Mutations in a minibinder against a Mucor protein

The starting design was a 90-residue minibinder that sat with two helices against the target's helical surface and its C-terminal strand paired with a target strand. The target was a ribosomal protein/NADH dehydrogenase domain-containing protein from Mucor, or possibly one domain of it. All structures and binding outcomes here were predicted from a modelled interface, not measured.

Target: MSALKSQLKGLKELRLQFCQTSPSSSGLRDFVAKNYISIKQANPELPILVREASGIEARAFARFDKGVERKVILQNASAQEIENTLAQLTKSA

Starting design: GSEAEKRALLRQAKAALRQVEGPNEEKYYNKAKGLLKKIKKKFPHHFMASVMIKYVKKRDKAKKAKDKKAEKKYRKALKILGESEYEVVQ

Here is the predicted structure of the unmutated complex.
């Protein structure tokens, strides 16, 4: 079971950004379509900002206490790679 | 412009979806479904509208099958999507 479907201690915000049509964002789109609801159910108070824009690079930002923020590029990643990467991104520092 | 219309239609659909677990749930469900169909027709690449329509189809299938547990699950999913912090950025 992915760590993203349990309570994410210390995480203040998760932002997911991708292109709505490009093949390079397809993994992140698929990840969101499959997992958004279960992540929200496990983390109802966590803001998960989902943003689509034409031509942008697939990416994610995790914000923590004291203004700490981490970013990853998710371009061309599979949904499984994204799940693993976001589990690491969202762990407390 | 068309970005403003896209945002306004999604906002209206989400507002209706937030009420699909309350009184008059069928009325608000049908309102959201109509708005999502309009979004899909005018903006066929709208990712979140496509996700919402997927759950509309699952909910309708569950209701036709008289599967009340699945229907309730998919109504809850649609309400969560109605509460989502989703945005189209230019």
């Amino acid at each position: 079971m992915s760590a993203l479907k349990s309570q994410l201690k210390g995480l203040k915000e998760l932002r997911l950004q991708f292109c709505q049509t490009s093949p390079s964002s397809s993994g992140l789109r698929d990840f969101v379509a499959k997992n958004y609801i279960s992540i929200k159910q496990a983390n109802p108070e966590l803001p998960i900002l989902v943003r689509e824009a034409s031509g942008i690079e697939a990416r994610a930002f995790a914000r923590f206490d004291k203004g700490v923020e981490r970013k990853v590029i998710l371009q061309n990643a599979s949904a499984q790679e994204i799940e693993n990467t976001l589990a690491q991104l969202t762990k407390s520092a | 412009g068309s970005e403003a219309e896209k945002r306004a239609l999604l906002r209206q659909a989400k507002a209706a979806l937030r009420q699909v677990e309350g009184p008059n749930e069928e009325k608000y469900y049908n309102k959201a479904k109509g708005l999502l169909k309009k979004i899909k027709k005018k903006f066929p690449h709208h990712f979140m509208a496509s996700v919402m329509i997927k759950y509309v189809k699952k909910r309708d299938k569950a209701k036709k099958a008289k599967d009340k547990k699945a229907e309730k699950k998919y109504r809850k999913a649609l309400k969560i999507l109605g509460e989502s912090e989703y945005e189209v950025v230019q």

Binder F47 lay among target F18, R29, V32 and A33, while binder Y55, A77, I80 and L81 gathered around target I37. Binder E85, E87 and V89 made backbone hydrogen bonds with target V50 or E52, and binder E87 formed a salt bridge with target R51. Each step mutated the best design so far, called the reference. Residues below belong to the binder unless marked as the target's.

Step 1 was F47→Q + L81→Y. F47 occupied the pocket around target F18, and L81 touched target Y36 and I37. The pair was predicted to weaken binding. Y81 kept both neighbours, whereas Q47 hydrogen-bonded to the backbone of target R29 but lost target F18, V32 and A33. Lost nonpolar packing was the likely cause, though neither mutation was tested alone.

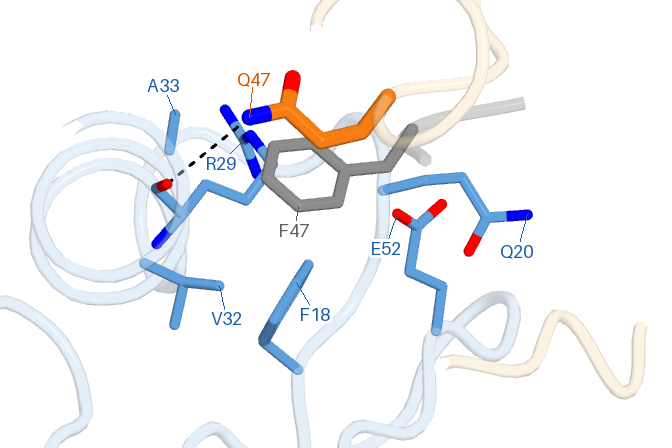
F47→Q near target F18, R29, V32 and A33, with the old side chain gray, the new one orange and target residues blue. Each close-up shows one of several predicted models, with close polar atoms joined by dashes; some don't hold up in repeat predictions, and the text doesn't count them.

Step 2, K6→E, reversed a charge in the first helix, at a site with no steady target contact. Predicted binding was improved, and this became the reference. E6 made no lasting contact either, so the contacts did not explain the gain.

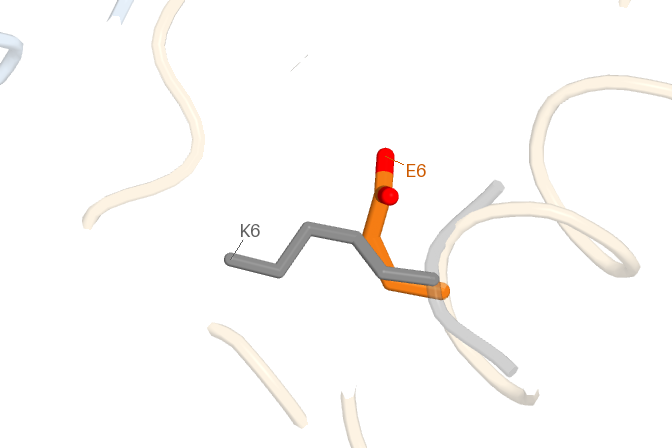
K6→E, with no target residue close enough to draw.

Step 3 was A77→R + E87→K. A77 touched target I37, and E87 held the salt bridge to target R51. Predicted binding was essentially unchanged, and the reference stayed. R77 still met target I37, and K87 put a like charge beside target R51 but kept its backbone bonds, suggesting that strand pairing mattered more than charge there.

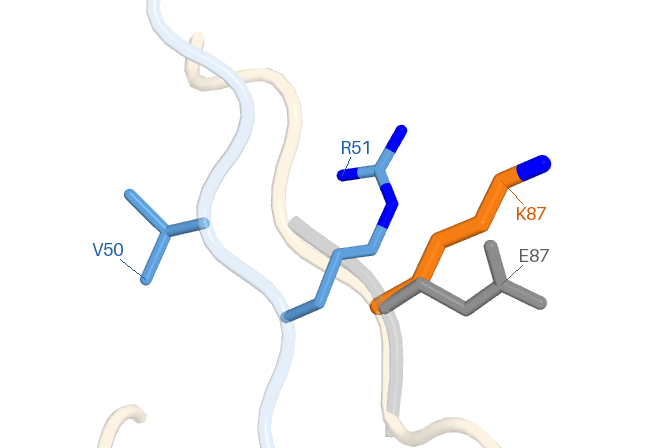
E87→K beside target V50 and R51.

Step 4, A77→W + E85→M, replaced residues resting on target I37 and L49, respectively. It was predicted to be tolerated, without gain, and was not kept. W77 stayed on target I37, while M85 kept its backbone bond and also reached target P47. Both sites apparently had room for nonpolar bulk but little use for it.

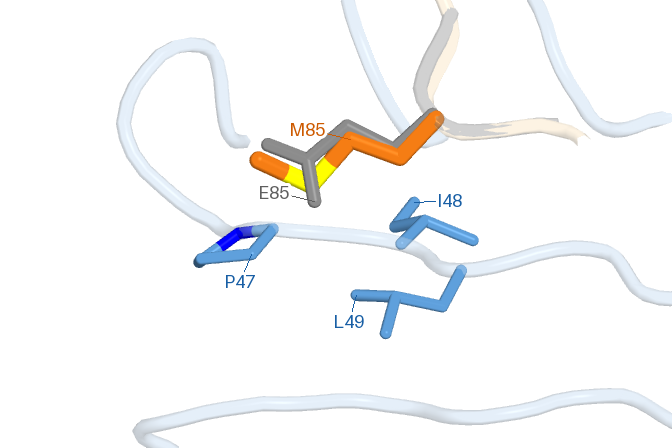
E85→M beside target P47, I48 and L49.

Step 5 was F47→T + L81→I, changing the pocket phenylalanine and the leucine on target Y36 and I37. Predicted binding was sharply reduced. T47 no longer reached target F18 or V32, I81 lost target Y36, and M48 lost a backbone bond to target E52. The two β-branched side chains probably fitted the surface poorly and may also have suited their helices less well.

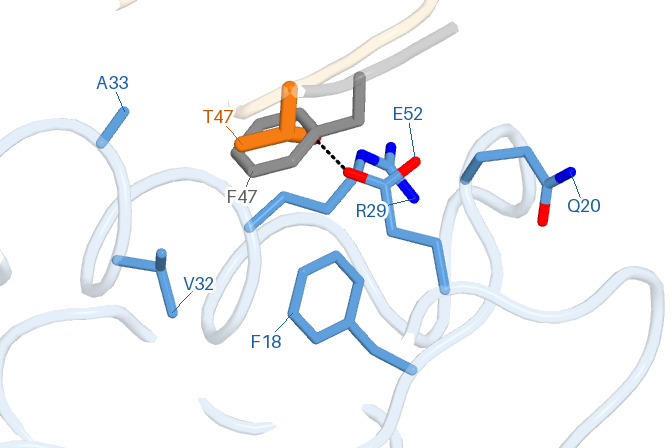
F47→T near target F18, R29, V32 and A33.

Step 6 was F47→Y + E85→D. F47 sat in its pocket, and E85 lay against target L49. This variant was less likely to bind, by the model. D85 gained a salt bridge and a backbone bond to target R51, while Y47 bonded to the backbone of target R29 but lost target V32. The added hydroxyl may have shifted the ring from its best position.

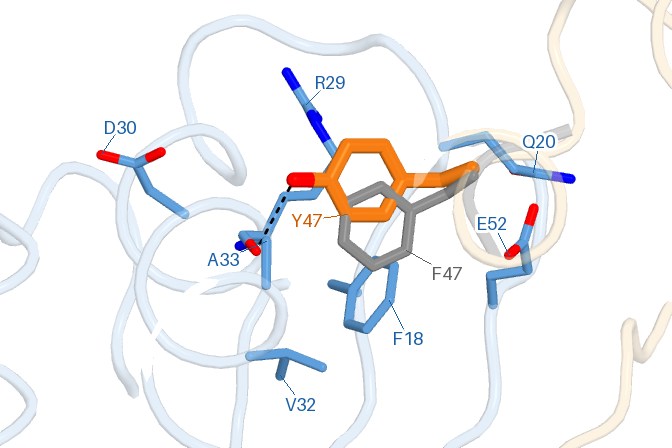
F47→Y near target F18, R29, V32 and A33.

Step 7, R11→E + E25→P, altered the first two helices at sites without steady target contacts. Predicted binding was about the same, and neither mutation was kept. The new residues did not engage the target either, which probably explained the lack of effect.

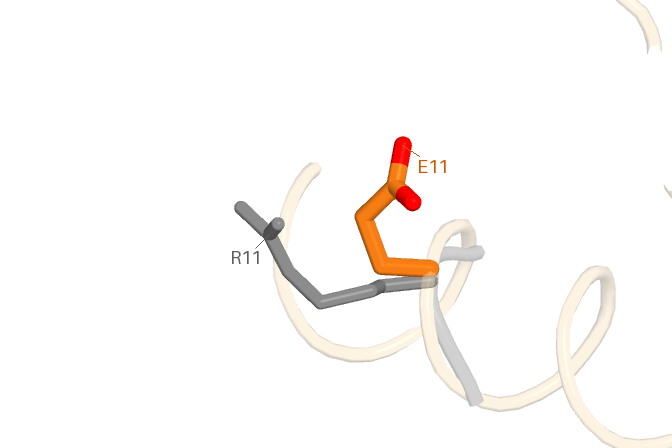
R11→E, with no target residue within drawing range.

Step 8 was A77→S + S84→A, at small residues touching target I37 and Y36, respectively. The pair was predicted to be advantageous and joined E6 in the reference. Both kept their partners, so the contacts gave no clear cause. Alanine may have suited the aromatic ring of target Y36 better, but its contribution was not isolated.

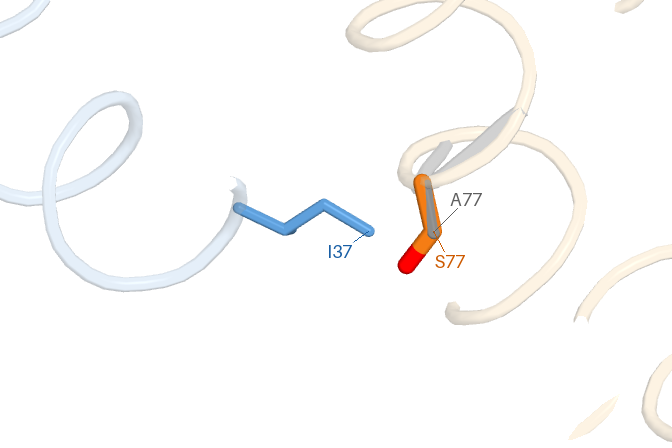
A77→S beside target I37.

Step 9, H45→N, changed a loop residue lying against target T21. It was predicted to be tolerated but brought no gain, so H45 stayed. N45 made the same contact, suggesting that the histidine ring was not required.

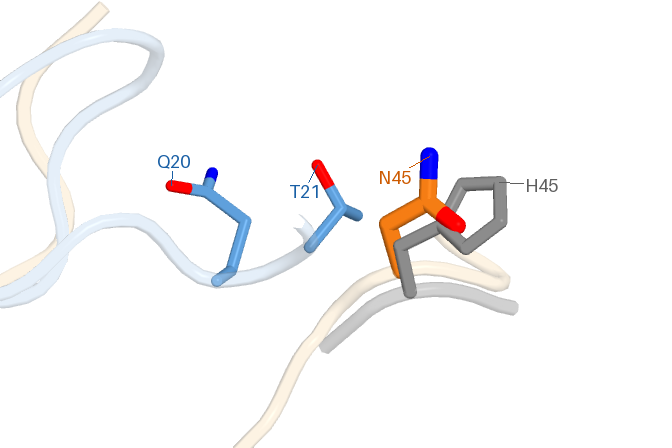
H45→N beside target Q20 and T21.

Step 10 was Y55→I + A84→Q. Y55 rested on target I37, and A84 on target Y36. The pair was predicted to diminish binding. I55 only grazed target I37, while Q84 kept target Y36 and added target V50. Shorter reach at 55 or crowding at 84 could have been responsible.

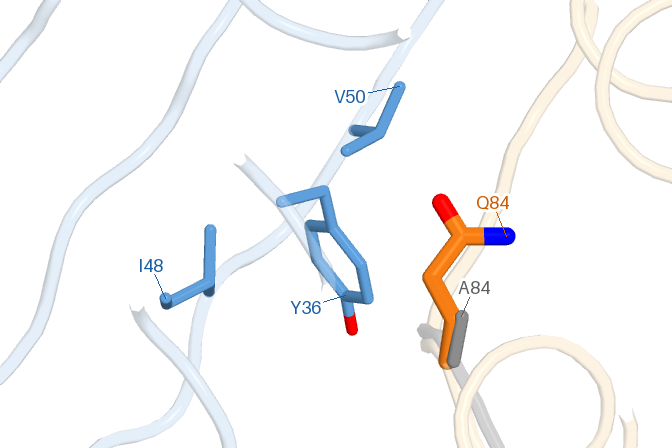
A84→Q near target Y36, I48 and V50.

Step 11 was Y55→W + I80→M. Y55 touched target I37, and I80 spanned target Y36, I37, K40 and Q41. Predicted binding was reduced. W55 kept its contact, but M80 lost target Y36. Flexible methionine may have fitted less snugly than isoleucine, or tryptophan may have been too bulky.

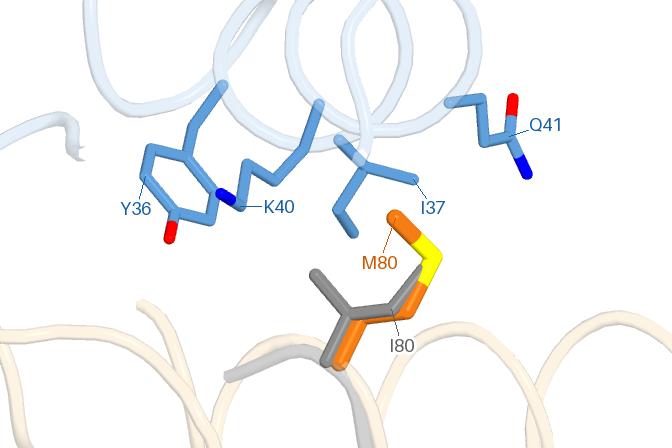
I80→M among target Y36, I37, K40 and Q41.

Step 12 was E85→D + Y86→S. E85 touched target L49 and paired with target V50, while Y86 lay on target V50 and E52, hydrogen-bonding to the latter. The pair was predicted to strengthen binding and entered the reference. S86 made only glancing contacts, but D85 added a salt bridge and a backbone bond to target R51, M48 settled onto target V50, and H45 gained a backbone bond to target Q20. The shorter acid probably met the arginine better. It had made the same bonds in step 6, which pointed to Y47 as the liability there.

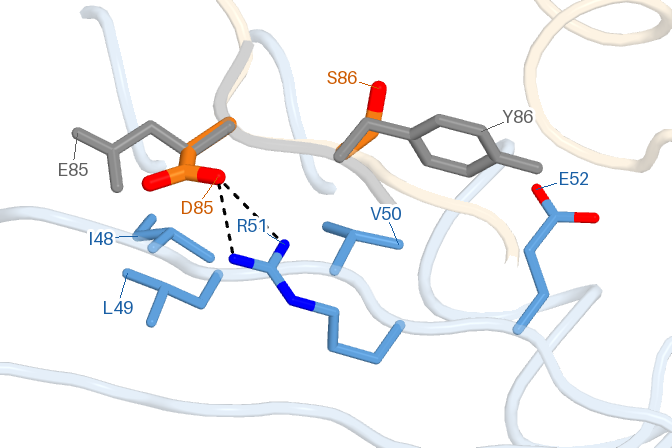
E85→D + Y86→S along target L49, V50, R51 and E52.

Step 13, Y55→F + S77→D, changed two neighbours of target I37. Predicted binding was effectively unchanged, and the reference stood. Both new residues still touched target I37, suggesting that the tyrosine hydroxyl was dispensable and that position 77 could take an acid too.

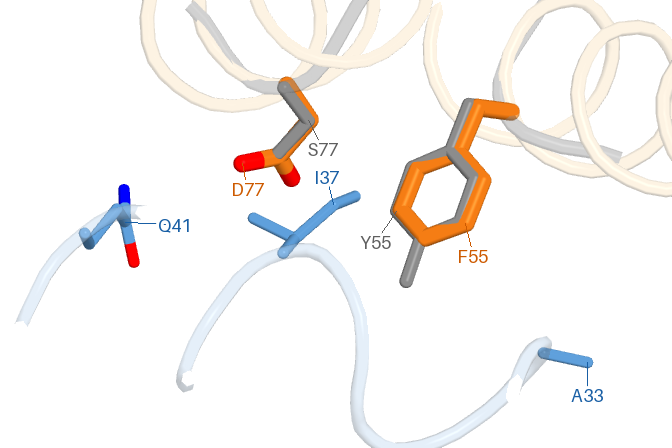
Y55→F + S77→D near target A33, I37 and Q41.

Step 14 was V88→H + V89→S. V88 touched target E52, while V89 lay on target R51 and A53 and paired with the backbone of target E52. The mutations were predicted to be tolerated, without benefit, and were not kept. Both new residues hydrogen-bonded to target Q20, and S89 extended the pairing to target S54. These gains may have been offset as position 89 left target R51 and H45 lost its bond to target Q20.

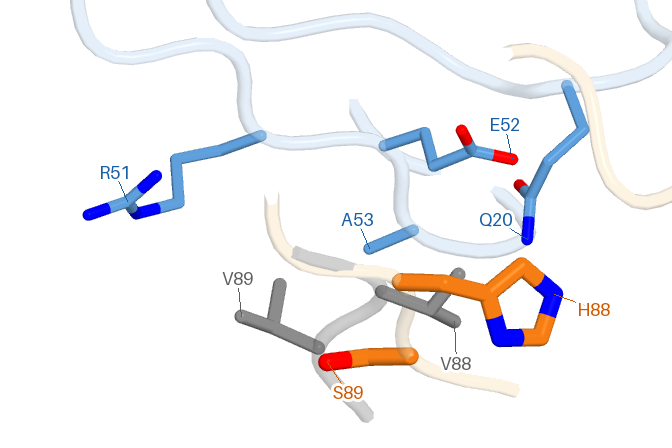
V88→H + V89→S near target Q20, R51, E52 and A53.

Step 15 was F47→K + D85→G. F47 touched target F18, R29 and V32, and D85 engaged target L49, V50 and R51. The variant was far less likely to bind, by the model. K47 formed a salt bridge with target D30 but lost target F18 and V32 and the backbone bond to target E52. G85 kept only its pairing with target V50, which E87 lost. Vacating the pocket while loosening the strand probably undermined both anchors.

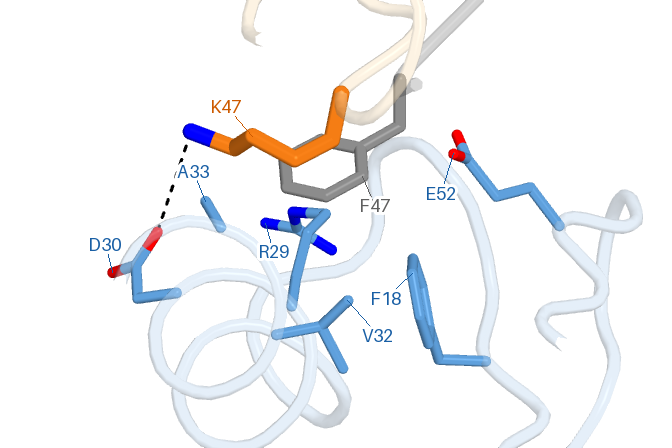
F47→K near target F18, R29, D30 and V32.

Step 16 was S86→K + E87→H. S86 merely brushed target V50 and R51, whereas E87 paired with target V50 and E52 and bridged to target R51. The mutations were predicted to be severely damaging. In an altered pose, K86 had no steady contact and H87 only skimmed target P47, its strand pairing gone. Adding a positive charge while removing an acid near target R51 may have dislodged the strand, since losing the acid had been tolerated in step 3.

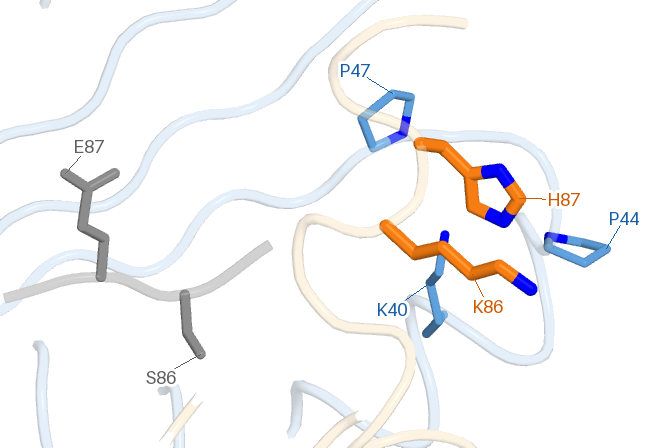
S86→K + E87→H, with the old binder laid onto the new pose, near target K40, P44 and P47.

Step 17 was V51→L + E87→V. V51 touched target A33, and E87 held its backbone bonds and salt bridge. Predicted binding was about the same, leaving the reference in place. L51 stayed on target A33, and V87 gave up the salt bridge but still paired with the strand and lay against target R51. Valine's preference for strands probably helped preserve that pairing.

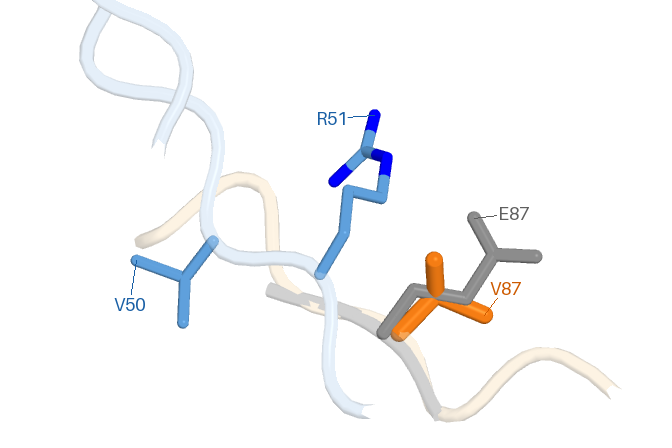
E87→V beside target V50 and R51.

The best design was that of step 12, carrying K6→E + A77→S + S84→A + E85→D + Y86→S. By the model, it was far more likely to bind than the starting design, and its interface was predicted with confidence.

Final design: GSEAEERALLRQAKAALRQVEGPNEEKYYNKAKGLLKKIKKKFPHHFMASVMIKYVKKRDKAKKAKDKKAEKKYRKSLKILGEADSEVVQ

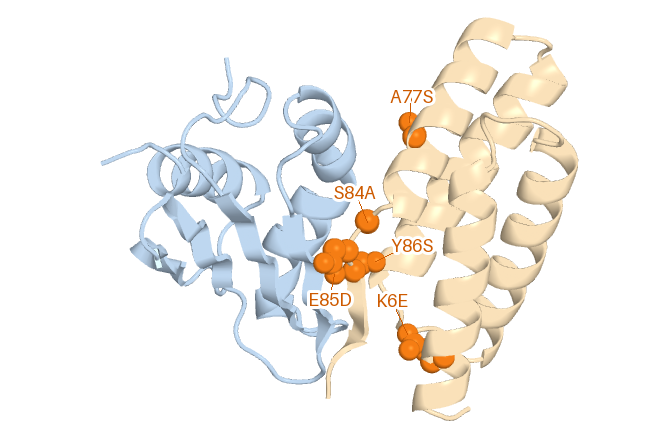
The final complex, with the target pale blue, the binder pale orange and side chains that differ from the start as orange spheres.

Overall, the predictions favored phenylalanine at 47, reaching target F18 and V32. Every variant with glutamine, threonine, tyrosine or lysine there fared worse, although each carried a second mutation. Around target Y36 and I37, they favored a nonpolar surface built from tyrosine or phenylalanine at 55, isoleucine at 80 and leucine at 81, with a small residue at 84. Position 77 accepted widely differing side chains, and glutamate was preferred to lysine at 6 for no evident reason.

Along target V50 to E52, the predictions favored intact backbone pairing through positions 85, 87 and 89, with aspartate at 85 meeting target R51 and serine beside it at 86. Side chains at 87 to 89 could vary while that pairing held. The changes to avoid were replacing F47, reshaping the nonpolar cluster, and combining lysine at 86 with histidine at 87.